The target is a SAM-dependent methyltransferase from Pseudomonadota: MNGFGTKLQYVSIAEGEGLAIRSLLDRHQYYDPHGAAARLGICSASWPLFGMVWPSGVQLAAQLARRPVCHRERILEIGCGLGLASLVAHRRGARITASDRHPLARRFLDDNAGLNGLAPLKYRHGQWGIAHRPCSEDTGADLLSARYDLIVGSDLLYDRDAPQALAFFIDDHALPDAEVWLVDPDRGHRPAFTREMAAYGFELVSETRLGRRPEGLGRRDYKGRMLVYRRGTAQ

The starting nanobody, numbered sequentially along its chain, is: QLQLVESGGGLVQAGGSMRLSCAASGSITFIMQGWHRQAPGKQRELVAAITNDEEFYDDSVKGRFTISRDNTKNTVYLQMNSLKVEDTAVYYCARTGLRGGRSRLYWGQGTQVTVSS

Co-folded model of the target and the binder:
């Protein structure tokens, strides 16, 4: 028995390609009977956000659907939520690890992998901006500890405190010559993030607007950008 | 070359039962097979899916609907029991198949299910 509602839907990622997804029913769901989410700093207003389908996450998944697969490249998705990008990359045979802070994110990811006929993905708990190492009983998964060639995420710059904490977290899990992809819907924190990343040797090497109209006559264009950072090579 | 054909829809009273069928023609390996529905003015939603003999159900139909398949007939079924007026929709079967190393979604034409009170 879970104290929250869910629904099934089909999410179009690109023309002719998509994912069957179980998500939370809506943004009003909340269920933390043992306090695990609260101890991880997740308030009731934030609790359901991991379990929703977000436009920025769909955009990131579309980008990974086009990226050539290199089997020795280790990819990490941070703040994965339902893990749409991770699911697409995994289906294409990429070596990807998904991560989020929410104690239910792994369970939803495993269910959604199965729903699309996929083997379970590798998953780790990944959280930035916390003072204490979380208890494993609260996280629902082992803590993220490895370093990666490519780190990707969507909609991670949601307040003024995120840039510093996120840049530190990325540096801690990035190989010396790593690349970083962020899809950002422009909440006003990109310049601060670019400055923080520079302190760890990352340079913004590409910034691409993603404002095309979705096929099928969607009501609005996506308003956001794909940011690419790199370090560790000749500039 | 691939065709999905639904059958079995129609009119039924609330509380009744109905079985939908979806036969496929063509030789494509399917990795996920499912039933979607679209009520008037609403978005198409996935109500049940079957993969590698594992079944998935939307919360709104769990316990009332059962998805199954007969691989010898290349056919997928949706048994709908305890039907409610809210189940009224056009029902579409869909299958995710592999062709040329790519995953693709294939749709049927849909069949109307109307539940009267």
């Amino acid at each position: 028995m879970n104290g929250f509602g869910t629904k099934l839907q089909y999410v179009s990622i690109a023309e002719g390609e998509g994912l069957a997804i179980r998500s939370l029913l809506d943004r009003h769901q909340y269920y933390d009977p043992h306090g695990a989410a609260a101890r991880l700093g997740i308030c009731s207003a934030s609790w359901p956000l991991f379990g929703m389908v977000w436009p920025s996450g769909v955009q990131l998944a579309a980008q990974l659907a086009r990226r050539p697969v290199c089997h020795r490249e280790r990819i990490l998705e941070i703040g994965c939520g339902l893990g749409l990008a991770s699911l697409v990359a995994h289906r294409r045979g990429a070596r990807i690890t998904a991560s989020d802070r929410h104690p239910l994110a792994r369970r939803f990811l495993d269910d959604n992998a199965g729903l699309n006929g996929l083997a379970p993905l590798k998953y780790r708990h990944g959280q930035w901006g916390i003072a204490h190492r979380p208890c494993s009983e609260d996280t629902g998964a082992d803590l993220l500890s490895a370093r990666y060639d490519l780190i990707v995420g969507s909609d991670l710059l949601y307040d003024r405190d995120a840039p510093q904490a996120l840049a530190f977290f990325i540096d801690d899990h990035a190989l010396p010559d790593a690349e970083v992809w962020l899809v950002d819907p422009d909440r006003g924190h990109r310049p601060a993030f670019t400055r923080e990343m520079a302190a760890y040797g990352f340079e913004l090497v590409s910034e691409t607007r993603l404002g095309r109209r979705p096929e099928g006559l969607g009501r609005r264009d996506y308003k956001g950008r794909m940011l690419v950072y790199r370090r560790g090579t000749a500039q | 070359q691939l065709q999905l054909v639904e059958s079995g829809g129609g009119l039924v009273q609330a509380g009744g039962s109905m079985r939908l069928s979806c036969a496929a023609s063509g030789s494509i390996t399917f990795i996920m097979q499912g039933w979607h529905r679209q009520a008037p003015g609403k978005q198409r939603e996935l109500v049940a899916a079957i993969t590698n003999d594992e079944e998935f159900y939307d919360d709104s139909v769990k316990g009332r609907f059962t998805i199954s398949r007969d691989n010898t007939k290349n056919t997928v079924y949706l048994q709908m029991n305890s039907l409610k007026v809210e189940d009224t929709a056009v029902y579409y079967c869909a299958r995710t198949g592999l062709r040329g190393g790519r995953s693709r979604l294939y749709w049927g034409q849909g069949t109307q299910v109307t539940v009267s009170s």

Every structure and every effect on binding here is computed rather than measured.

Problem: With the starting nanobody as the template, should T96Q+S103G be considered a gain-of-binding mutant?

Solution: No, it loses much of its predicted binding. In the binder's CDR3, T96 has no steady contact and S103 only grazes target G16 and R91. The mutant cannot be placed reliably on the target, a loss these sparse contacts do not explain. The template stays.

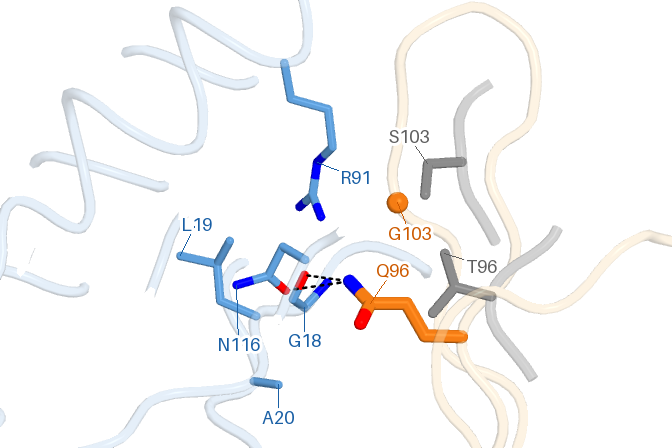
T96Q+S103G near target G18, R91 and N116, with old side chains gray, new ones orange and target residues blue. In every panel, a dashed line is a polar contact in that particular model; the text goes by what most predictions agree on, which may be fewer bonds.

Problem: How does F56P+D58E+R104S+L105R look for binding?

Solution: Poor; predicted binding deteriorates sharply. In the template's CDR2, F56 rests against target G114 and L115, while D58 hydrogen-bonds to the target's L8 backbone. In CDR3, L105 lies against target Y10 and R104 skims target G16. No convincing complex emerges, plausibly because two hydrophobic contacts are disturbed together. The edits are dropped.

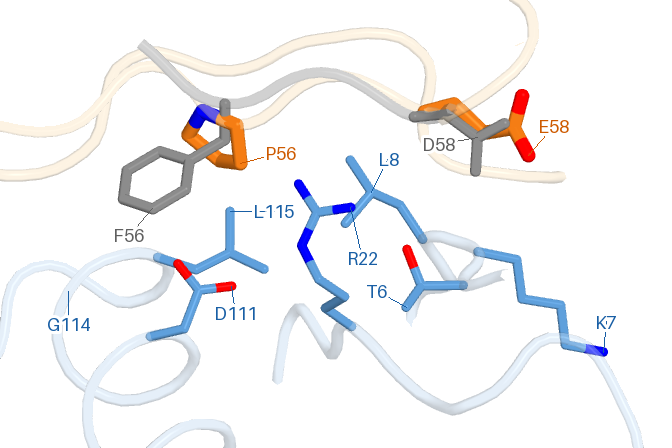
F56P+D58E overlaid on the template's pose, near target L8, G114 and L115.

Problem: Would you expect Y57F+L105S to destabilise the binder–target complex?

Solution: Yes, the modelled complex is greatly destabilised, and its geometry becomes uncertain. Binder Y57 bonds to target R22 through its backbone, which phenylalanine could still do. Small, polar serine seems the likelier culprit, being a poor substitute for leucine against target Y10, but neither edit is tested alone. Neither is kept.

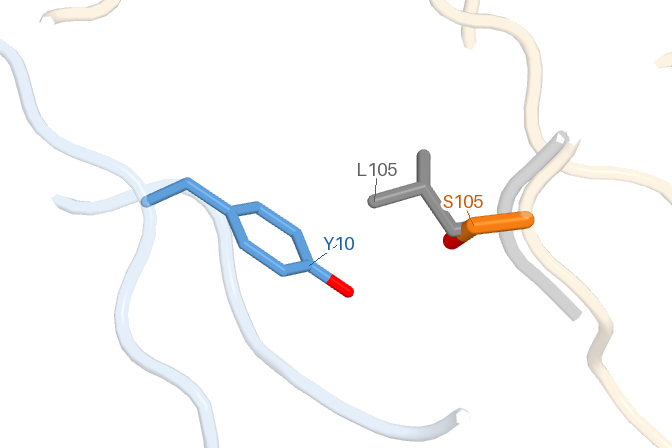
L105S overlaid on the template's pose, beside target Y10.

Problem: Does T51Q+S103Q count as a gain-of-binding mutant?

Solution: No, predicted binding falls steeply. Binder T51 hydrogen-bonds to the backbone of target G114, and S103 sits at the interface's edge. Longer glutamines may not fit these places, though there is no trustworthy pose to check. The template stands.

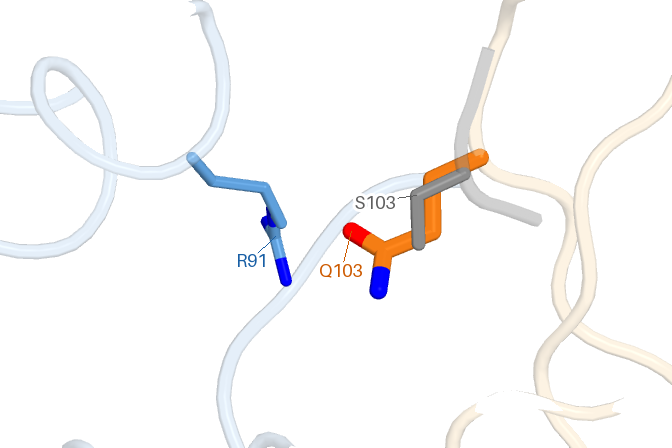
S103Q overlaid on the template's pose, beside target R91.

Problem: How does I31T+F56R+D58K+L105Q look for binding?

Solution: Poor; computed binding is far weaker, with no settled pose. I31, in the binder's CDR1, only brushes target N116 and G117. The other edits put charged or polar groups where hydrophobic ones met target L115 and Y10, and reverse the charge beside target L8. Any could hurt, and all are discarded.

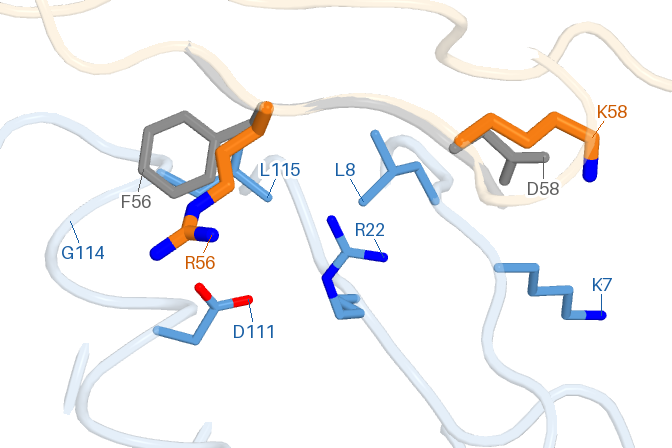
F56R+D58K overlaid on the template's pose, near target K7, L8, R22 and L115.

Problem: Would you expect I31N+N52G+G97A+G100N to destabilise the complex?

Solution: Yes, severe destabilisation is predicted. Binder I31 barely reaches the target, and N52, G97 and G100 have no lasting contacts, so the contacts do not explain why the mutant finds no reliable pose. Exchanging glycines may alter the shapes the loops can adopt. The template is unchanged.

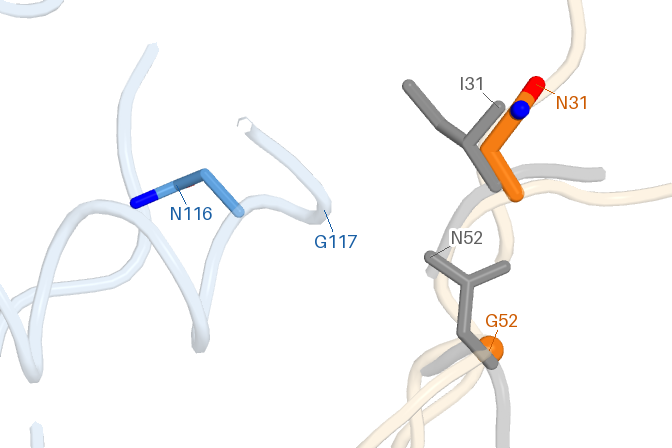
I31N+N52G overlaid on the template's pose, near target N116 and G117.

Problem: Should N52S+F56H be considered a gain-of-binding mutant?

Solution: No, it suffers a large predicted loss and cannot be placed with confidence. Binder N52 has no steady partner, whereas F56 covers target G114 and L115. Histidine keeps a ring but is smaller and more polar, which may suit that patch badly, although N52S could contribute. Both edits are dropped.

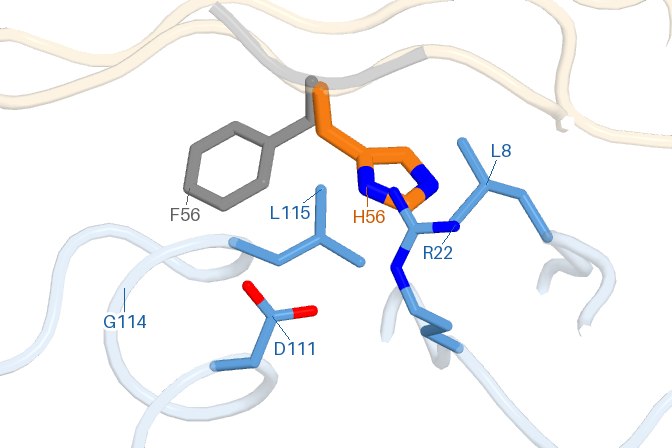
F56H overlaid on the template's pose, near target G114 and L115.

Problem: How does Y57F+D58I look for binding?

Solution: Poor; expected binding drops heavily, leaving no dependable pose. Phenylalanine could preserve the backbone bond to target R22, but isoleucine's side chain cannot replace aspartate's hydrogen bond to target L8. That loss may matter, as may the missing tyrosine hydroxyl. The template stays.

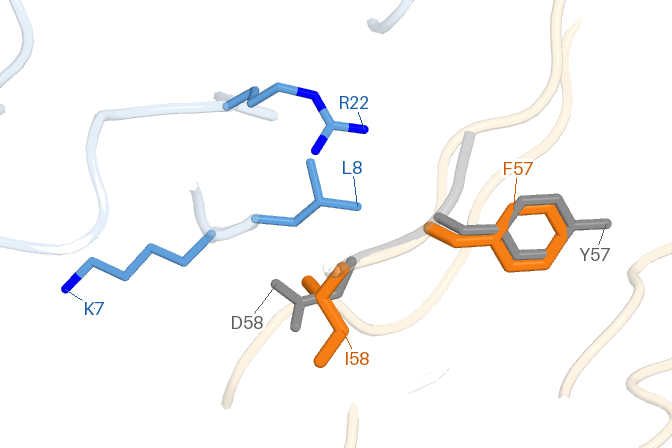
Y57F+D58I overlaid on the template's pose, near target K7, L8 and R22.

Problem: Would you expect E54R+S103G to destabilise the complex?

Solution: No, the modelled complex is greatly stabilised. E54 in the binder's CDR2 has no steady contact, but R54 forms a salt bridge with target D111, offering a positive charge in place of a negative one. G103 lightly touches target G16 through G18 and R91, and binder R102 now leans on target E17. The salt bridge is an attractive explanation, though glycine may help CDR3 settle. This mutant becomes the template.

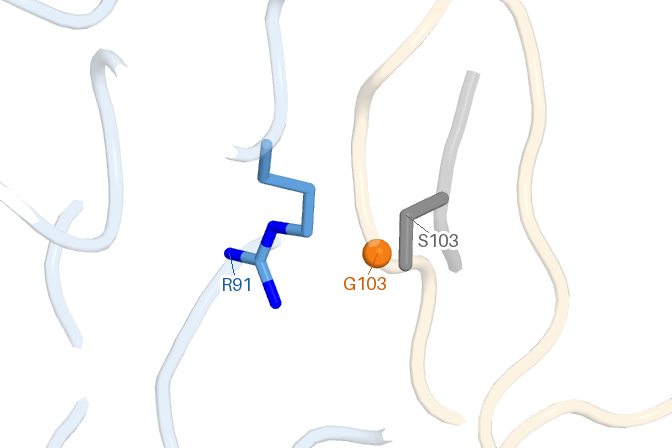
S103G beside target R91.

Problem: Does D58L+L105W count as a gain-of-binding mutant?

Solution: No, predicted binding is far weaker. Like leucine, W105 meets target Y10, and it adds packing against target G18 and A20 and hydrogen bonds to the target backbone at G16 and G18. Binder W107 also reaches that tyrosine. Meanwhile, L58 rests on target K7 and gives up the bond to target L8. That sacrifice may outweigh the new contacts, or tryptophan may strain the loop. Neither edit is kept.

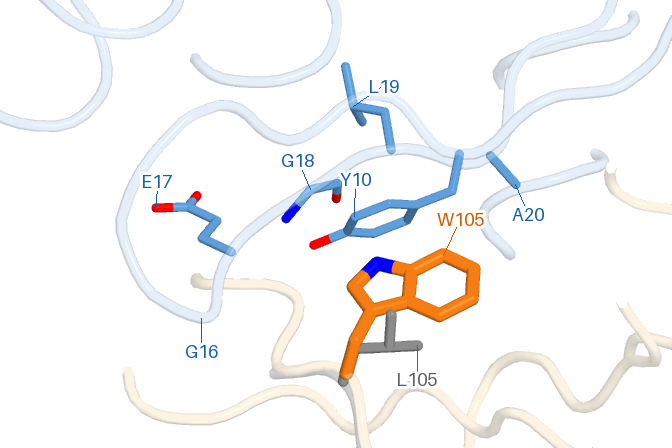
L105W among target Y10, G16, G18 and A20.

Problem: How does F56I+L98W+G103W+L105N look for binding?

Solution: Poor; modelled binding deteriorates greatly, and no clear pose remains. The edits replace the binder side chains that meet target L115, R91 and Y10, and put a bulky ring where glycine approaches the target's G16–G18 stretch. Lost packing and crowding are both plausible. The template stands.

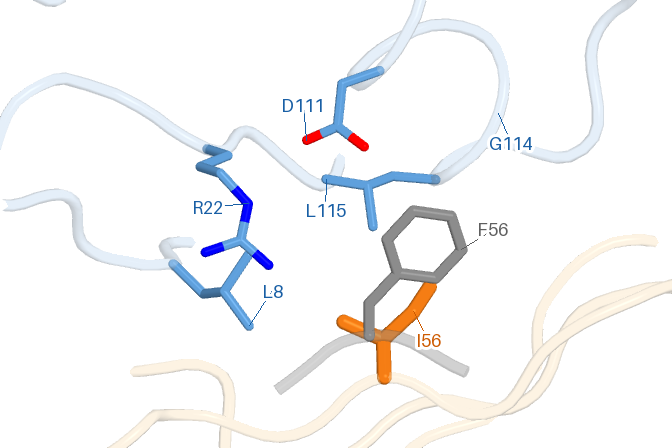
F56I near target R22, G114 and L115.

Problem: Would you expect I31A+T96Q to destabilise the complex?

Solution: No, the complex is predicted to be stabilised. Binder A31 grazes target N116 and G117 as isoleucine does, while Q96, longer than threonine, gains a hydrogen bond to target N116. The binder's backbone also forms bonds from R102 to target G18 and R91 and from G103 to target Y10, although L98 leaves target R91. T96Q appeared earlier in a losing mutant, so its value may depend on the surrounding sequence. Both edits enter the template.

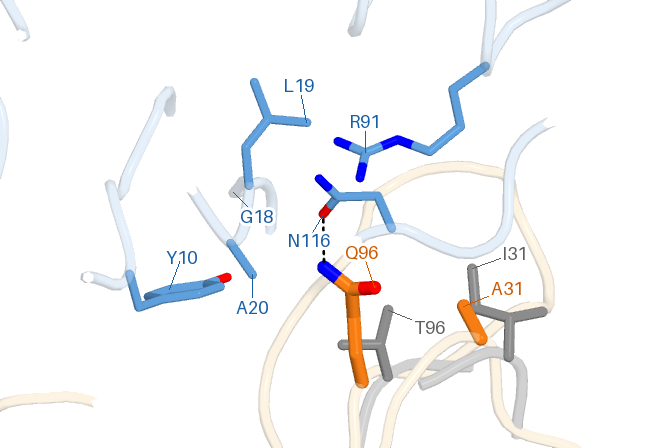
I31A+T96Q near target Y10, G18, R91 and N116.

Problem: Should T51A+G97L+L98I+G100R be considered a gain-of-binding mutant?

Solution: Yes, it gains predicted binding. Binder I98 restores packing against target R91, and G103 pairs backbone to backbone with target G18. The bond from Q96 to target N116 disappears, as do those from R102's backbone. By now T51 only skims target G114, L115 and G117, and alanine does likewise; L97 and R100 find no steady partners. CDR3 may sit better overall, but no single edit can be credited. All four join the template.

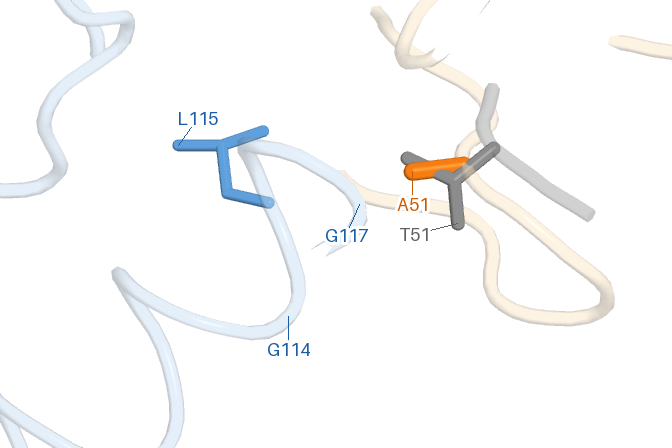
T51A near target G114, L115 and G117.

Problem: How does N52H+F56I+D58Y+G101Q look for binding?

Solution: Poor; computed binding falls sharply, and the mutant lacks a credible pose. Binder N52 and G101 make only glancing contacts. Suspicion falls more on losing the flat ring against target G114 and L115 and the small carboxylate that bonds to target L8. The edits are discarded.

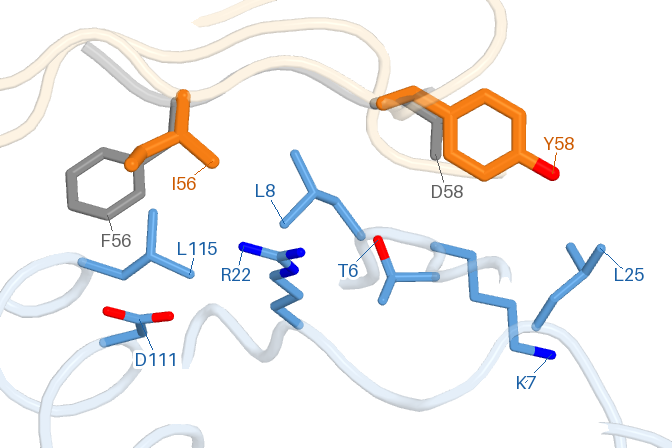
F56I+D58Y near target L8, R22 and L115.

Problem: Would you expect A31L+N52H to destabilise the complex?

Solution: Yes, the modelled complex is less stable. Binder L31 touches target N116 and G117 as lightly as alanine does. Where N52 merely brushes target G117, H52 presses against it and bonds to its backbone, and binder R102 gains a bond to the target's E15 backbone. These added contacts leave the decline unexplained. The template stays.

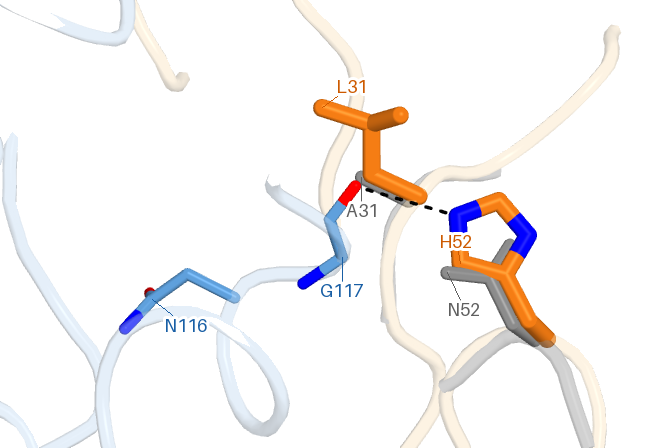
A31L+N52H beside target N116 and G117.

Problem: Does F56P+R102H count as a gain-of-binding mutant?

Solution: No, a large loss of binding is predicted. Binder H102 keeps arginine's packing against target E17, adds a hydrogen bond to it and reaches target R92. P56 retains target L115 but loses G114. Proline lacks the aromatic face and constrains the backbone, which may cost more than histidine offers. Neither edit is kept.

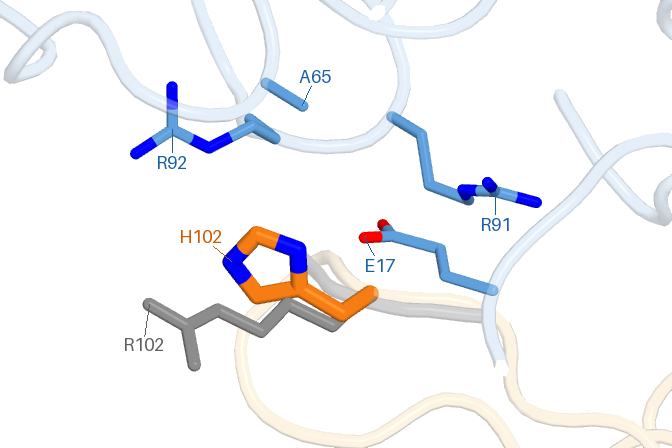
R102H near target E17, R91 and R92.

Problem: How does D58R+G101R+G103L+L105V look for binding?

Solution: Poor; predicted binding is far weaker, with no reliable pose. Arginine's side chain cannot accept a hydrogen bond from target L8 as aspartate can, and R101 may be repelled by target R91 and R92. Leucine could crowd the backbone pairing with target G18, while valine has less reach toward target Y10. The template stands.

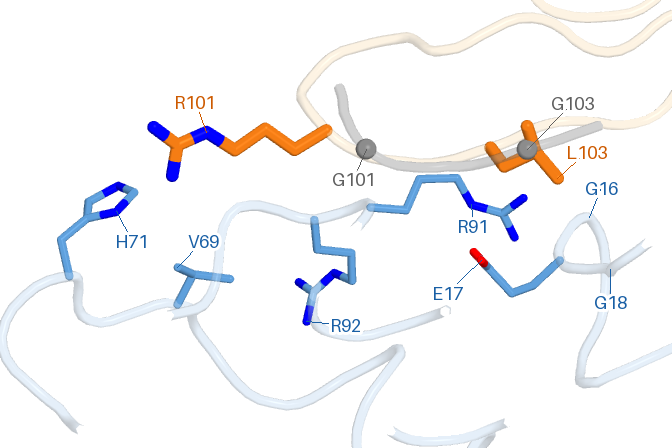
G101R+G103L near target E17, G18, R91 and R92.

The best design carries I31A+T51A+E54R+T96Q+G97L+L98I+G100R+S103G, has a confidently modelled interface and is predicted to bind far better than the start: QLQLVESGGGLVQAGGSMRLSCAASGSITFAMQGWHRQAPGKQRELVAAIANDREFYDDSVKGRFTISRDNTKNTVYLQMNSLKVEDTAVYYCARQLIRRGRGRLYWGQGTQVTVSS

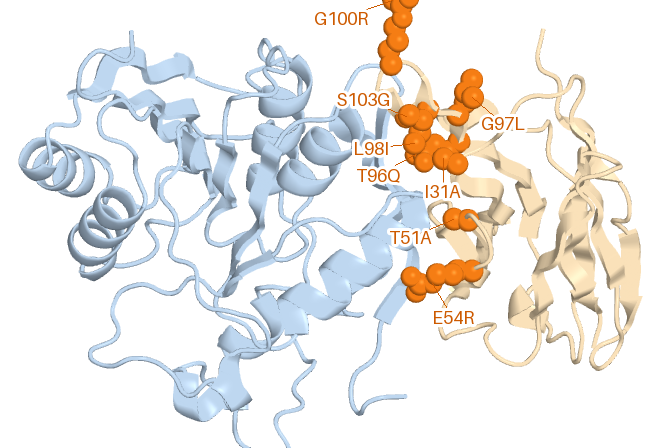
The whole final complex, with the target pale blue, the binder pale orange and side chains that differ from the start as orange spheres.

In and around the binder's CDR2, the predictions favor an aromatic F56 against target G114 and L115, a short acidic D58 bonded to the target's L8 backbone, and a positive R54 opposite target D111. Binder L46 packs against target L8 and Q9, D59 engages target T6 and R22, and Y57's backbone also holds that arginine.

In CDR3, they favor aliphatic L105 on target Y10 and I98 on target R91, with the long R102 side chain along target E17. Polar Q96 and tiny G103 both bond to the target's G18 backbone in the final model.

They disfavor replacing binder F56, D58 or L105, or putting bulk at position 103. Every such mutant fares far worse, though always in company with other edits, and extra contacts elsewhere do not rescue predicted binding.